# Substitutions in a minibinder against NrdH-redoxin

A loop tryptophan stood out at this site on NrdH-redoxin, a small bacterial redox protein. It followed a short strand and had acidic residues and arginines nearby. All structures and binding outcomes described here were computed, and none was measured.

Target sequence: MPATTVTLLSRPGCHLCDDARAIVTRVVGEVGGVGFEERSILDDEALLERYRDEIPVVLIDDAVHTIWRVDETRLRSALLEDQ

Starting binder, 94 residues: SNGGDENISAEELIAFIDSLLELVDEGKELVKEVPGPEGEELAEYLDKFEALLKKAKRKVKKAKSKKEVRKIYRRAKRYRKNIKDAIEEIKALQ

The predicted pose of the binder on its target:
């Protein structure tokens, strides 16, 4: 099991979420040894209440890394420091 | 109020949010010198933070409990890093 997991919080029909997913999955694949999961905030009322205005949200483990936009270089750096 | 996330007062949180709005204003001035789609994207990003921060300030003014204030504070603290990162990105594009 990977020591670090990146979670994308998203919802269906979210264009920014599609853009974020493309960057996140590429960087996670390049770094290696990092887990990836995606969760729809529509599936969990607590997630919806907490994150509805901030999606897409990228979490590294339990911490918010960024909202709305993903910068490839900043994400890669954060994951490499987390090793 | 001092100490961690659990002890900020509503007044202190409003002042903190206002300091973040100042950072957003700084970023919005800087981004005027970044032409093209990258500048437009960063300007929109800062506009979204401005809207969220103004909404947060209204919620602080209506908050009825310390728990509500702490939740708002934790979100606002997160935004500081994202706003600062955006400003650094804008500076790198100049």
């Amino acid at each position: 099991m990977p020591a670090t997991t990146v979670t994308l919080l998203s919802r269906p029909g979210c264009h920014l979420c599609d853009d974020a997913r493309a960057i996140v999955t590429r960087v996670v694949g390049e770094v290696g040894g990092v887990g990836f999961e995606e969760r729809s905030i529509l599936d969990d009322e607590a997630l919806l209440e907490r994150y509805r205005d901030e999606i897409p949200v990228v979490l590294i483990d339990d911490a918010v890394h960024t909202i709305w936009r993903v910068d490839e270089t900043r994400l890669r750096s954060a994951l490499l420091e987390d090793q | 109020s001092n100490g961690g996330d659990e002890n900020i007062s509503a007044e202190e949180l409003i002042a903190f949010i206002d300091s973040l709005l100042e950072l957003v204003d700084e970023g919005k001035e800087l981004v005027k010198e970044v032409p093209g789609p990258e500048g437009e994207e960063l300007a929109e990003y800062l506009d979204k933070f401005e809207a969220l921060l103004k909404k947060a300030k209204r919620k602080v003014k209506k908050a009825k409990s310390k728990k509500e204030v702490r939740k708002i504070y934790r979100r606002a603290k997160r935004y500081r890093k994202n706003i600062k990162d955006a400003i650094e990105e804008i500076k790198a594009l100049q």

The binder faced the target with helices 2 and 3. Each variant was built on the best design so far, called the reference, and compared with it.

## 1. F49→Y/Y79→N

Binder F49 rested on target I67 and W68, while binder Y79 lay against target I67 and E54 and hydrogen-bonded to the latter. The F49→Y/Y79→N variant was expected to bind less tightly than the starting design, which remained the reference. No reliable pose emerged. Both substitutions may have made the surface facing target I67 too polar.

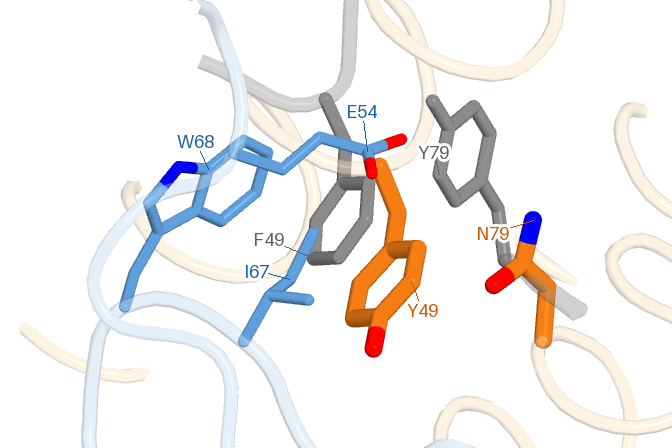
F49→Y/Y79→N, with old side chains in gray, new ones in orange and target E54, I67 and W68 in blue. Each close-up shows one of several predicted models, with close polar atoms joined by dashes; some don't hold up in repeat predictions, and the text doesn't count them.

## 2. Y45→M

On helix 2, binder Y45 leaned on target W68 and R69. Y45→M weakened predicted binding and was dropped. The variant could not be placed with confidence, but a flexible methionine was plausibly a poor replacement for a ring beside the flat groups of tryptophan and arginine.

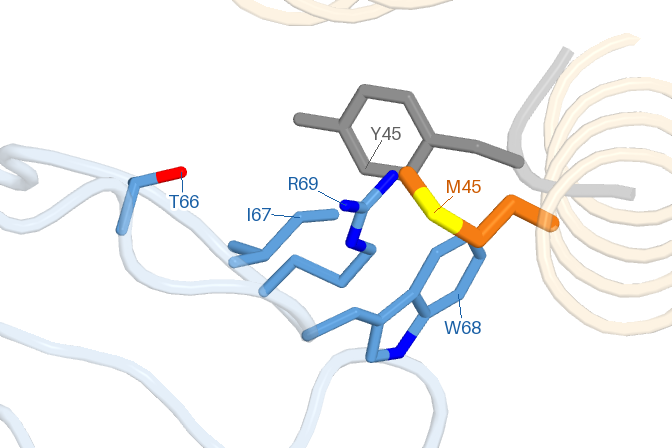
Y45→M with target T66, I67, W68 and R69.

## 3. K48→M/N82→L

Binder K48 touched target W68, and binder N82, on helix 3, hydrogen-bonded to the backbone of target H65. For modelled binding, K48→M/N82→L was beneficial, and the variant became the reference. M48 stayed on the tryptophan, L82 traded the hydrogen bond for packing against target T66 and I67, and binder F49 lost contact with W68. Added hydrophobic surface probably helped, though neither substitution could be credited alone.

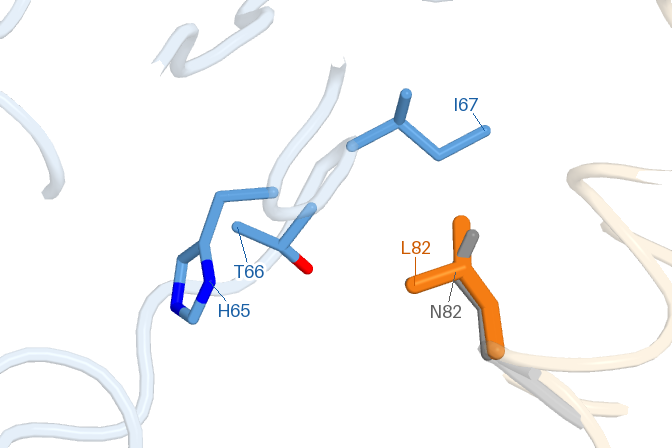
N82→L with target H65, T66 and I67.

## 4. Y45→I/E89→Y

Besides touching target W68 and R69, binder Y45 now hydrogen-bonded to the backbone of target I67. Binder E89, on helix 3, formed salt bridges with target R69 and R74, close to D71. Following Y45→I/E89→Y, predicted binding was greatly reduced, and the pair was discarded. The pose was uncertain; loss of the ring at one position, the charge at the other, or both could have been responsible.

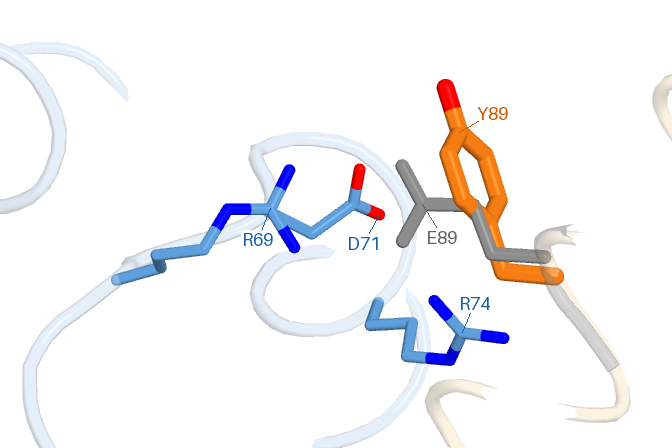
E89→Y laid onto the earlier design's pose, with target R69, D71 and R74.

## 5. M48→Q/R75→K

Binder M48 contacted target W68. On helix 3, binder R75 hydrogen-bonded to the backbone of target R50 and paired with target E54. The M48→Q/R75→K variant was expected to bind about as well as the reference, which was retained. Q48 still touched the tryptophan, and binder F49 regained it, while K75 kept only the backbone bond. Position 48 apparently tolerated a long polar side chain, unless opposing effects cancelled.

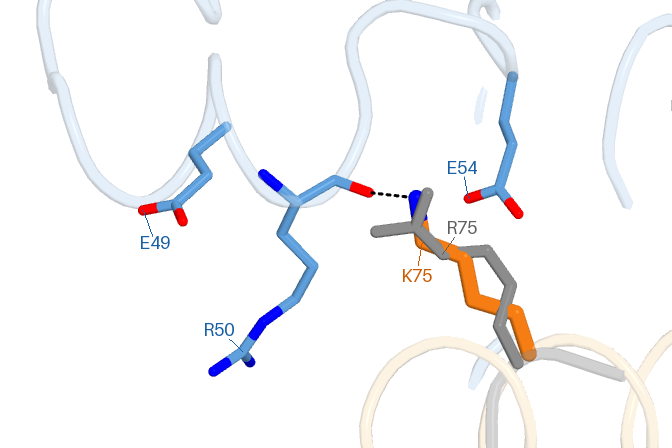
R75→K with target E49, R50 and E54.

## 6. Y79→L/E89→V

Binder Y79 spanned target E54 and I67, and binder E89 paired with target R69 and R74. Y79→L/E89→V sharply weakened computed binding and was not kept. No dependable pose was found. Aliphatic side chains could supply neither the tyrosine's hydrogen bond nor the glutamate's salt bridges, and either loss may have mattered.

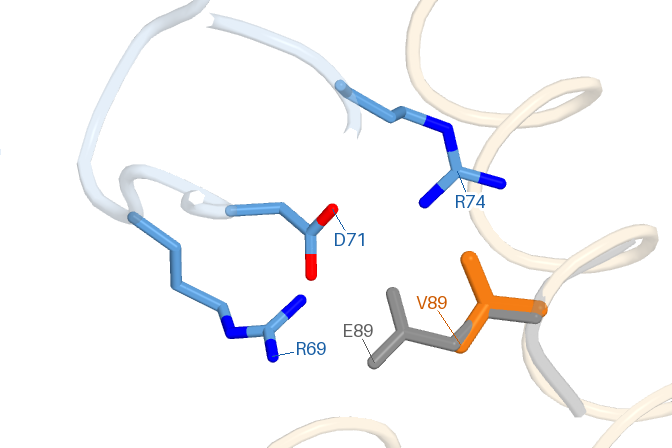
E89→V laid onto the earlier design's pose, with target R69, D71 and R74.

## 7. M48→F/F49→S

These neighbours on binder helix 2 touched target W68 and I67, respectively. For predicted binding, M48→F/F49→S was very harmful, so the reference stood. Without a trustworthy pose the cause stayed open: serine may have left the isoleucine uncovered, or the new ring may have crowded the tryptophan.

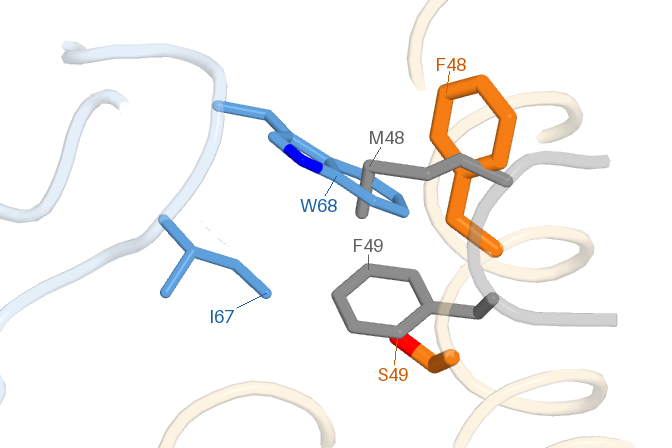
M48→F/F49→S with target I67 and W68.

## 8. K81→R

Binder K81, on helix 3, had no consistent contact with the target. Following K81→R, modelled binding was enhanced, and the substitution was carried forward. R81 hydrogen-bonded to the backbone of target V64 and H65. Arginine's longer reach and multiple donors probably let it engage the strand where lysine did not.

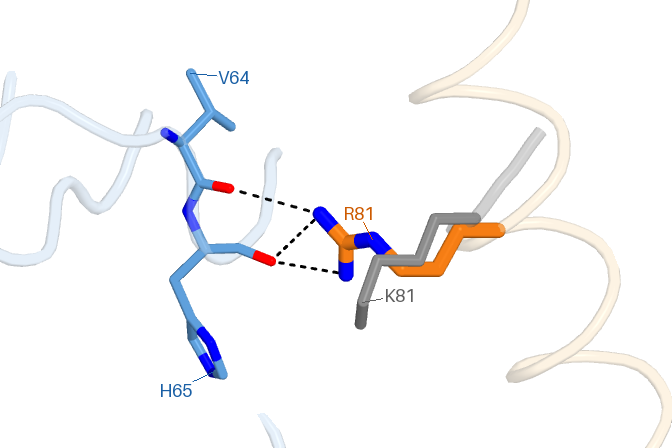
K81→R with target V64 and H65.

## 9. R81→L

Binder R81 held the backbone of target V64 and H65. The R81→L variant was expected to bind less tightly than the reference and was set aside. L81 made no lasting contact, and binder E88 lost a salt bridge to target R74. This suggested that the arginine's value lay in hydrogen bonds, which a leucine side chain cannot make.

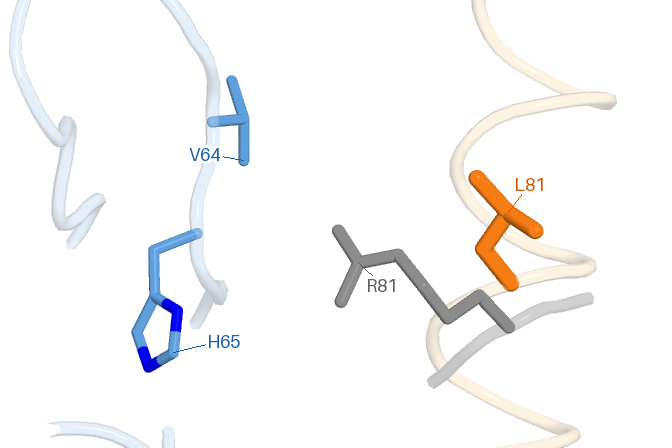
R81→L with target V64 and H65.

## 10. E89→L

In this reference, binder E89 paired with target R69 while sitting near the like charge of target D71. E89→L greatly weakened predicted binding, so the glutamate stayed. The pose was unresolved, but the salt bridge seemed to be worth more than any relief from repulsion.

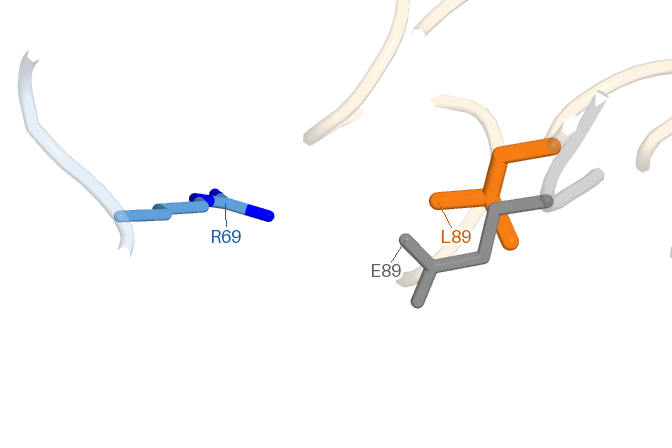
E89→L with target R69.

## 11. R81→K/D85→A

Binder R81 bonded to the target strand. One helical turn along, binder D85 met target R74 through a salt bridge, packing and a hydrogen bond from its own backbone. For computed binding, R81→K/D85→A was harmful, and it was dropped. K81 had no steady partner and A85 kept only the packing. Binder E88 also lost target R74, although binder F49 gained target W68. Lost polar contacts at either substituted position could have explained the decline.

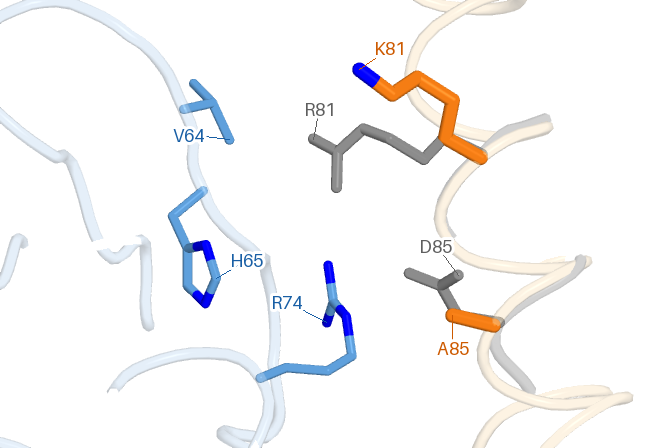
R81→K/D85→A with target V64, H65 and R74.

## 12. R78→I

Binder R78, on helix 3, touched target V64 and formed a salt bridge with target E54, but lay near target R50. Following R78→I, predicted binding was enhanced, giving a new reference. I78 kept only the valine contact. A branched hydrophobic side chain probably suited that patch well enough to outweigh the lost bridge. Relief of repulsion was a less certain explanation, since binder R75 now approached R50 instead.

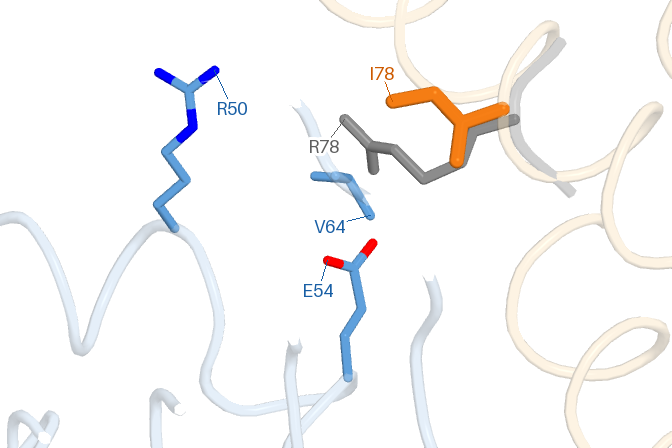
R78→I with target R50, E54 and V64.

## 13. E41→Q/Y79→F

Binder E41, on helix 2, lay against target R69 in a salt bridge, and binder Y79 hydrogen-bonded to target E54. The E41→Q/Y79→F variant was expected to bind far less tightly than the reference and was discarded. Q41 only grazed the arginine, while F79 still rested on target E54 and I67 without the hydrogen bond. Packing along helix 2 also shifted. With side-chain shapes largely preserved, the missing charge, the missing hydroxyl or both were the likely cause.

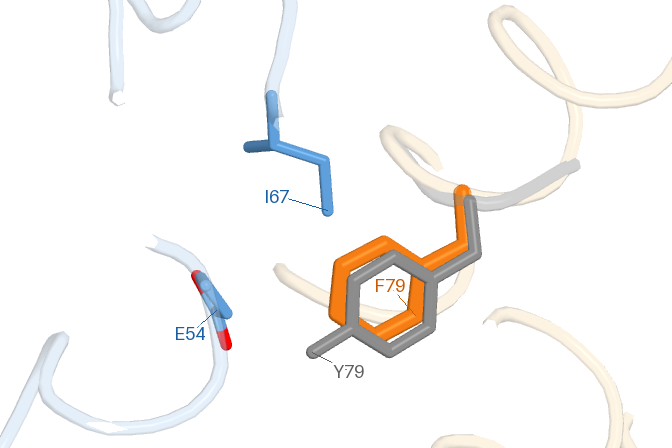
Y79→F with target E54 and I67.

## 14. D85→H

Binder D85 still engaged target R74 by charge, packing and a backbone hydrogen bond. D85→H strongly weakened modelled binding and was not kept. H85 made no stable contact, and binder R81 came near the like charge of R74. The bulkier, mostly neutral ring apparently could not partner that arginine.

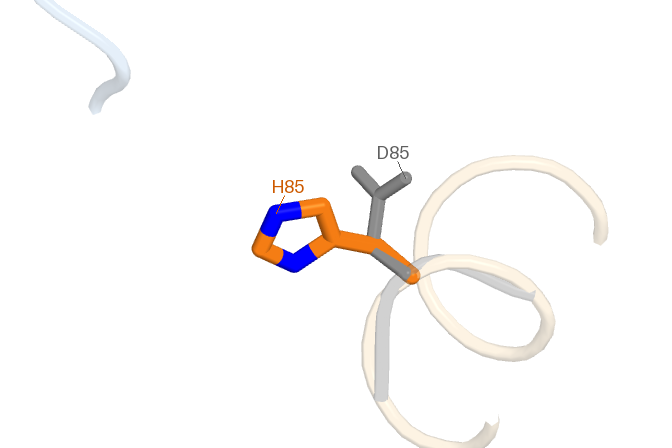
D85→H, with the old binder laid onto the new pose.

## 15. D85→A

The same binder aspartate, partner to target R74, was next trimmed to a methyl group. For predicted binding, D85→A was very harmful, and the reference stood. Unlike in variant 11, A85 had no persistent contact. Binder Y45, M48 and F49 all lost target I67, while new contacts formed with target W68 and V64. A polar link to R74 may therefore have helped to position the whole interface.

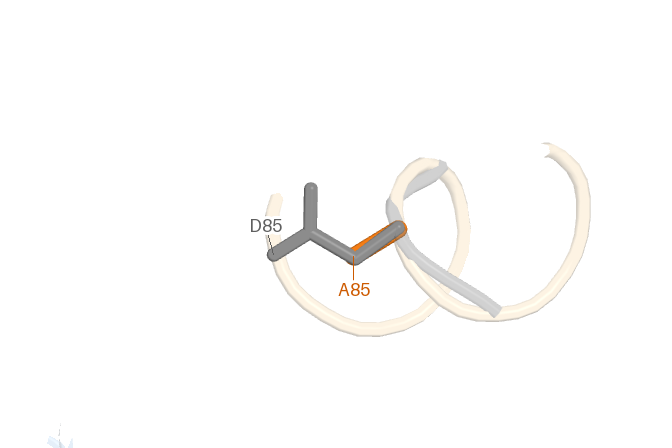
D85→A, with the old binder laid onto the new pose.

## 16. R75→K/D85→N

Binder R75 paired with target E54 near the positive charge of target R50, and binder D85 paired with target R74. Following R75→K/D85→N, computed binding was enhanced, and both substitutions were carried forward. K75 kept the salt bridge, lay against E54 and hydrogen-bonded to the R50 backbone. N85 touched R74 and hydrogen-bonded to it, suggesting that a compact acceptor could serve without a charge. Their separate contributions were unknown.

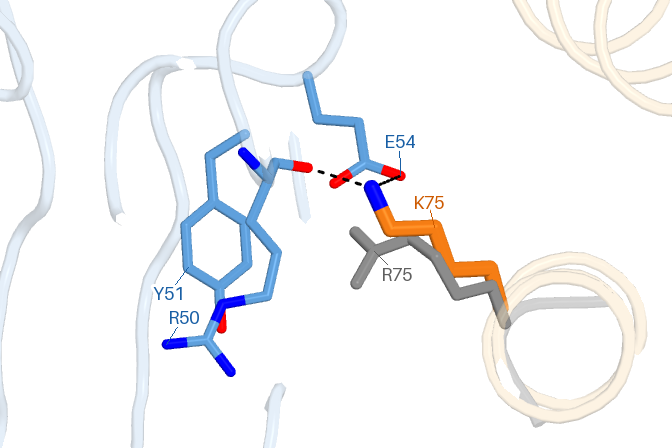
R75→K with target R50, Y51 and E54.

## 17. E38→K/A56→V

Neither E38 nor A56, both on binder helix 2, contacted the target consistently. The E38→K/A56→V variant was expected to bind more tightly than the reference and replaced it. K38 sat near the like charge of target R69 and V56 still had no partner, so their own contacts did not explain the gain. The effect may have been indirect: binder K59 gained a salt bridge to target D53 as binder L52 left that residue, and binder F49 regained target W68.

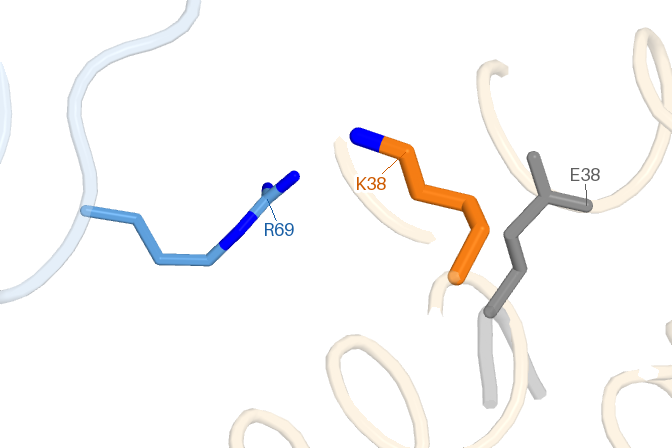
E38→K with target R69.

## 18. K38→R/L52→I

Binder K38 lay near target R69, and binder L52, further along helix 2, touched target W68. K38→R/L52→I left predicted binding essentially unchanged and was not adopted. R38 remained near the target arginine, I52 touched target D53 and W68, and binder F49 lost target I67. Both substitutions preserved chemical character, which probably limited their effect.

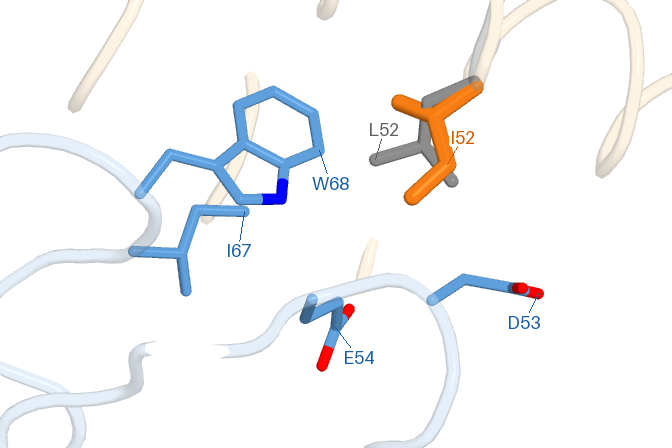
L52→I with target D53, E54, I67 and W68.

## 19. I78→A

Binder I78 rested on target V64. For modelled binding, I78→A was very harmful, and the isoleucine was retained. A78 still touched the valine, and binder K75 gained packing against target R50, so no lost contact accounted for the drop. A methyl group presumably buried much less surface than isoleucine or arginine had.

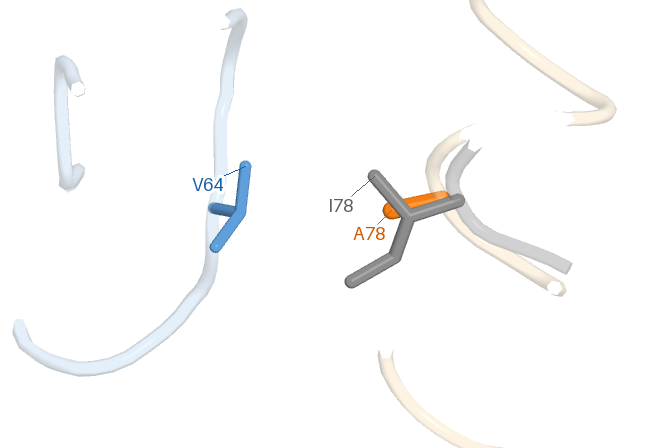
I78→A with target V64.

## The resulting design

Variant 17 was the best overall and was predicted to bind far better than the start, with a confidently modelled interface. It carried E38→K/K48→M/A56→V/R75→K/R78→I/K81→R/N82→L/D85→N.

Final sequence: SNGGDENISAEELIAFIDSLLELVDEGKELVKEVPGPKGEELAEYLDMFEALLKKVKRKVKKAKSKKEVRKIYRKAKIYRRLIKNAIEEIKALQ

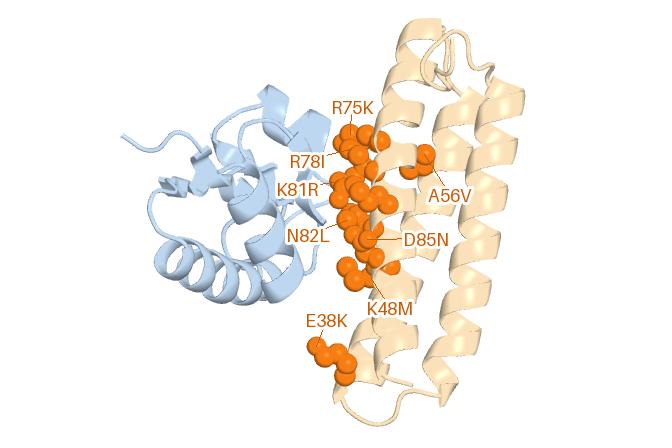
The final complex, with the target in pale blue, the binder in pale orange and side chains that differ from the start as orange spheres.

## What the predictions favored

Over target I67 and W68, the predictions favored aromatic binder residues at 45, 49 and 79, with some latitude at 48 and 52. Along the target strand, they favored a substantial hydrophobic side chain at binder position 78 and an arginine at 81 to bond with the backbone. Leucine at 82 also fitted, though it was tested only in a pair.

Around this core, the favored designs gave the target's charges polar partners. Binder E41 and E89 met target R69, binder K55 and K59 met target D53, and binder K75 and the Y79 hydroxyl met target E54. Aspartate or asparagine at binder position 85 suited target R74.

Single substitutions argued against methionine at binder position 45, alanine at 78, leucine at 81 or 89, and histidine or alanine at 85. Every pair that replaced binder E41, F49 or Y79 also lowered predicted binding. The predictions thus favored hydrophobic bulk against the strand's side chains, provided that target E54, R69 and R74 kept their polar partners.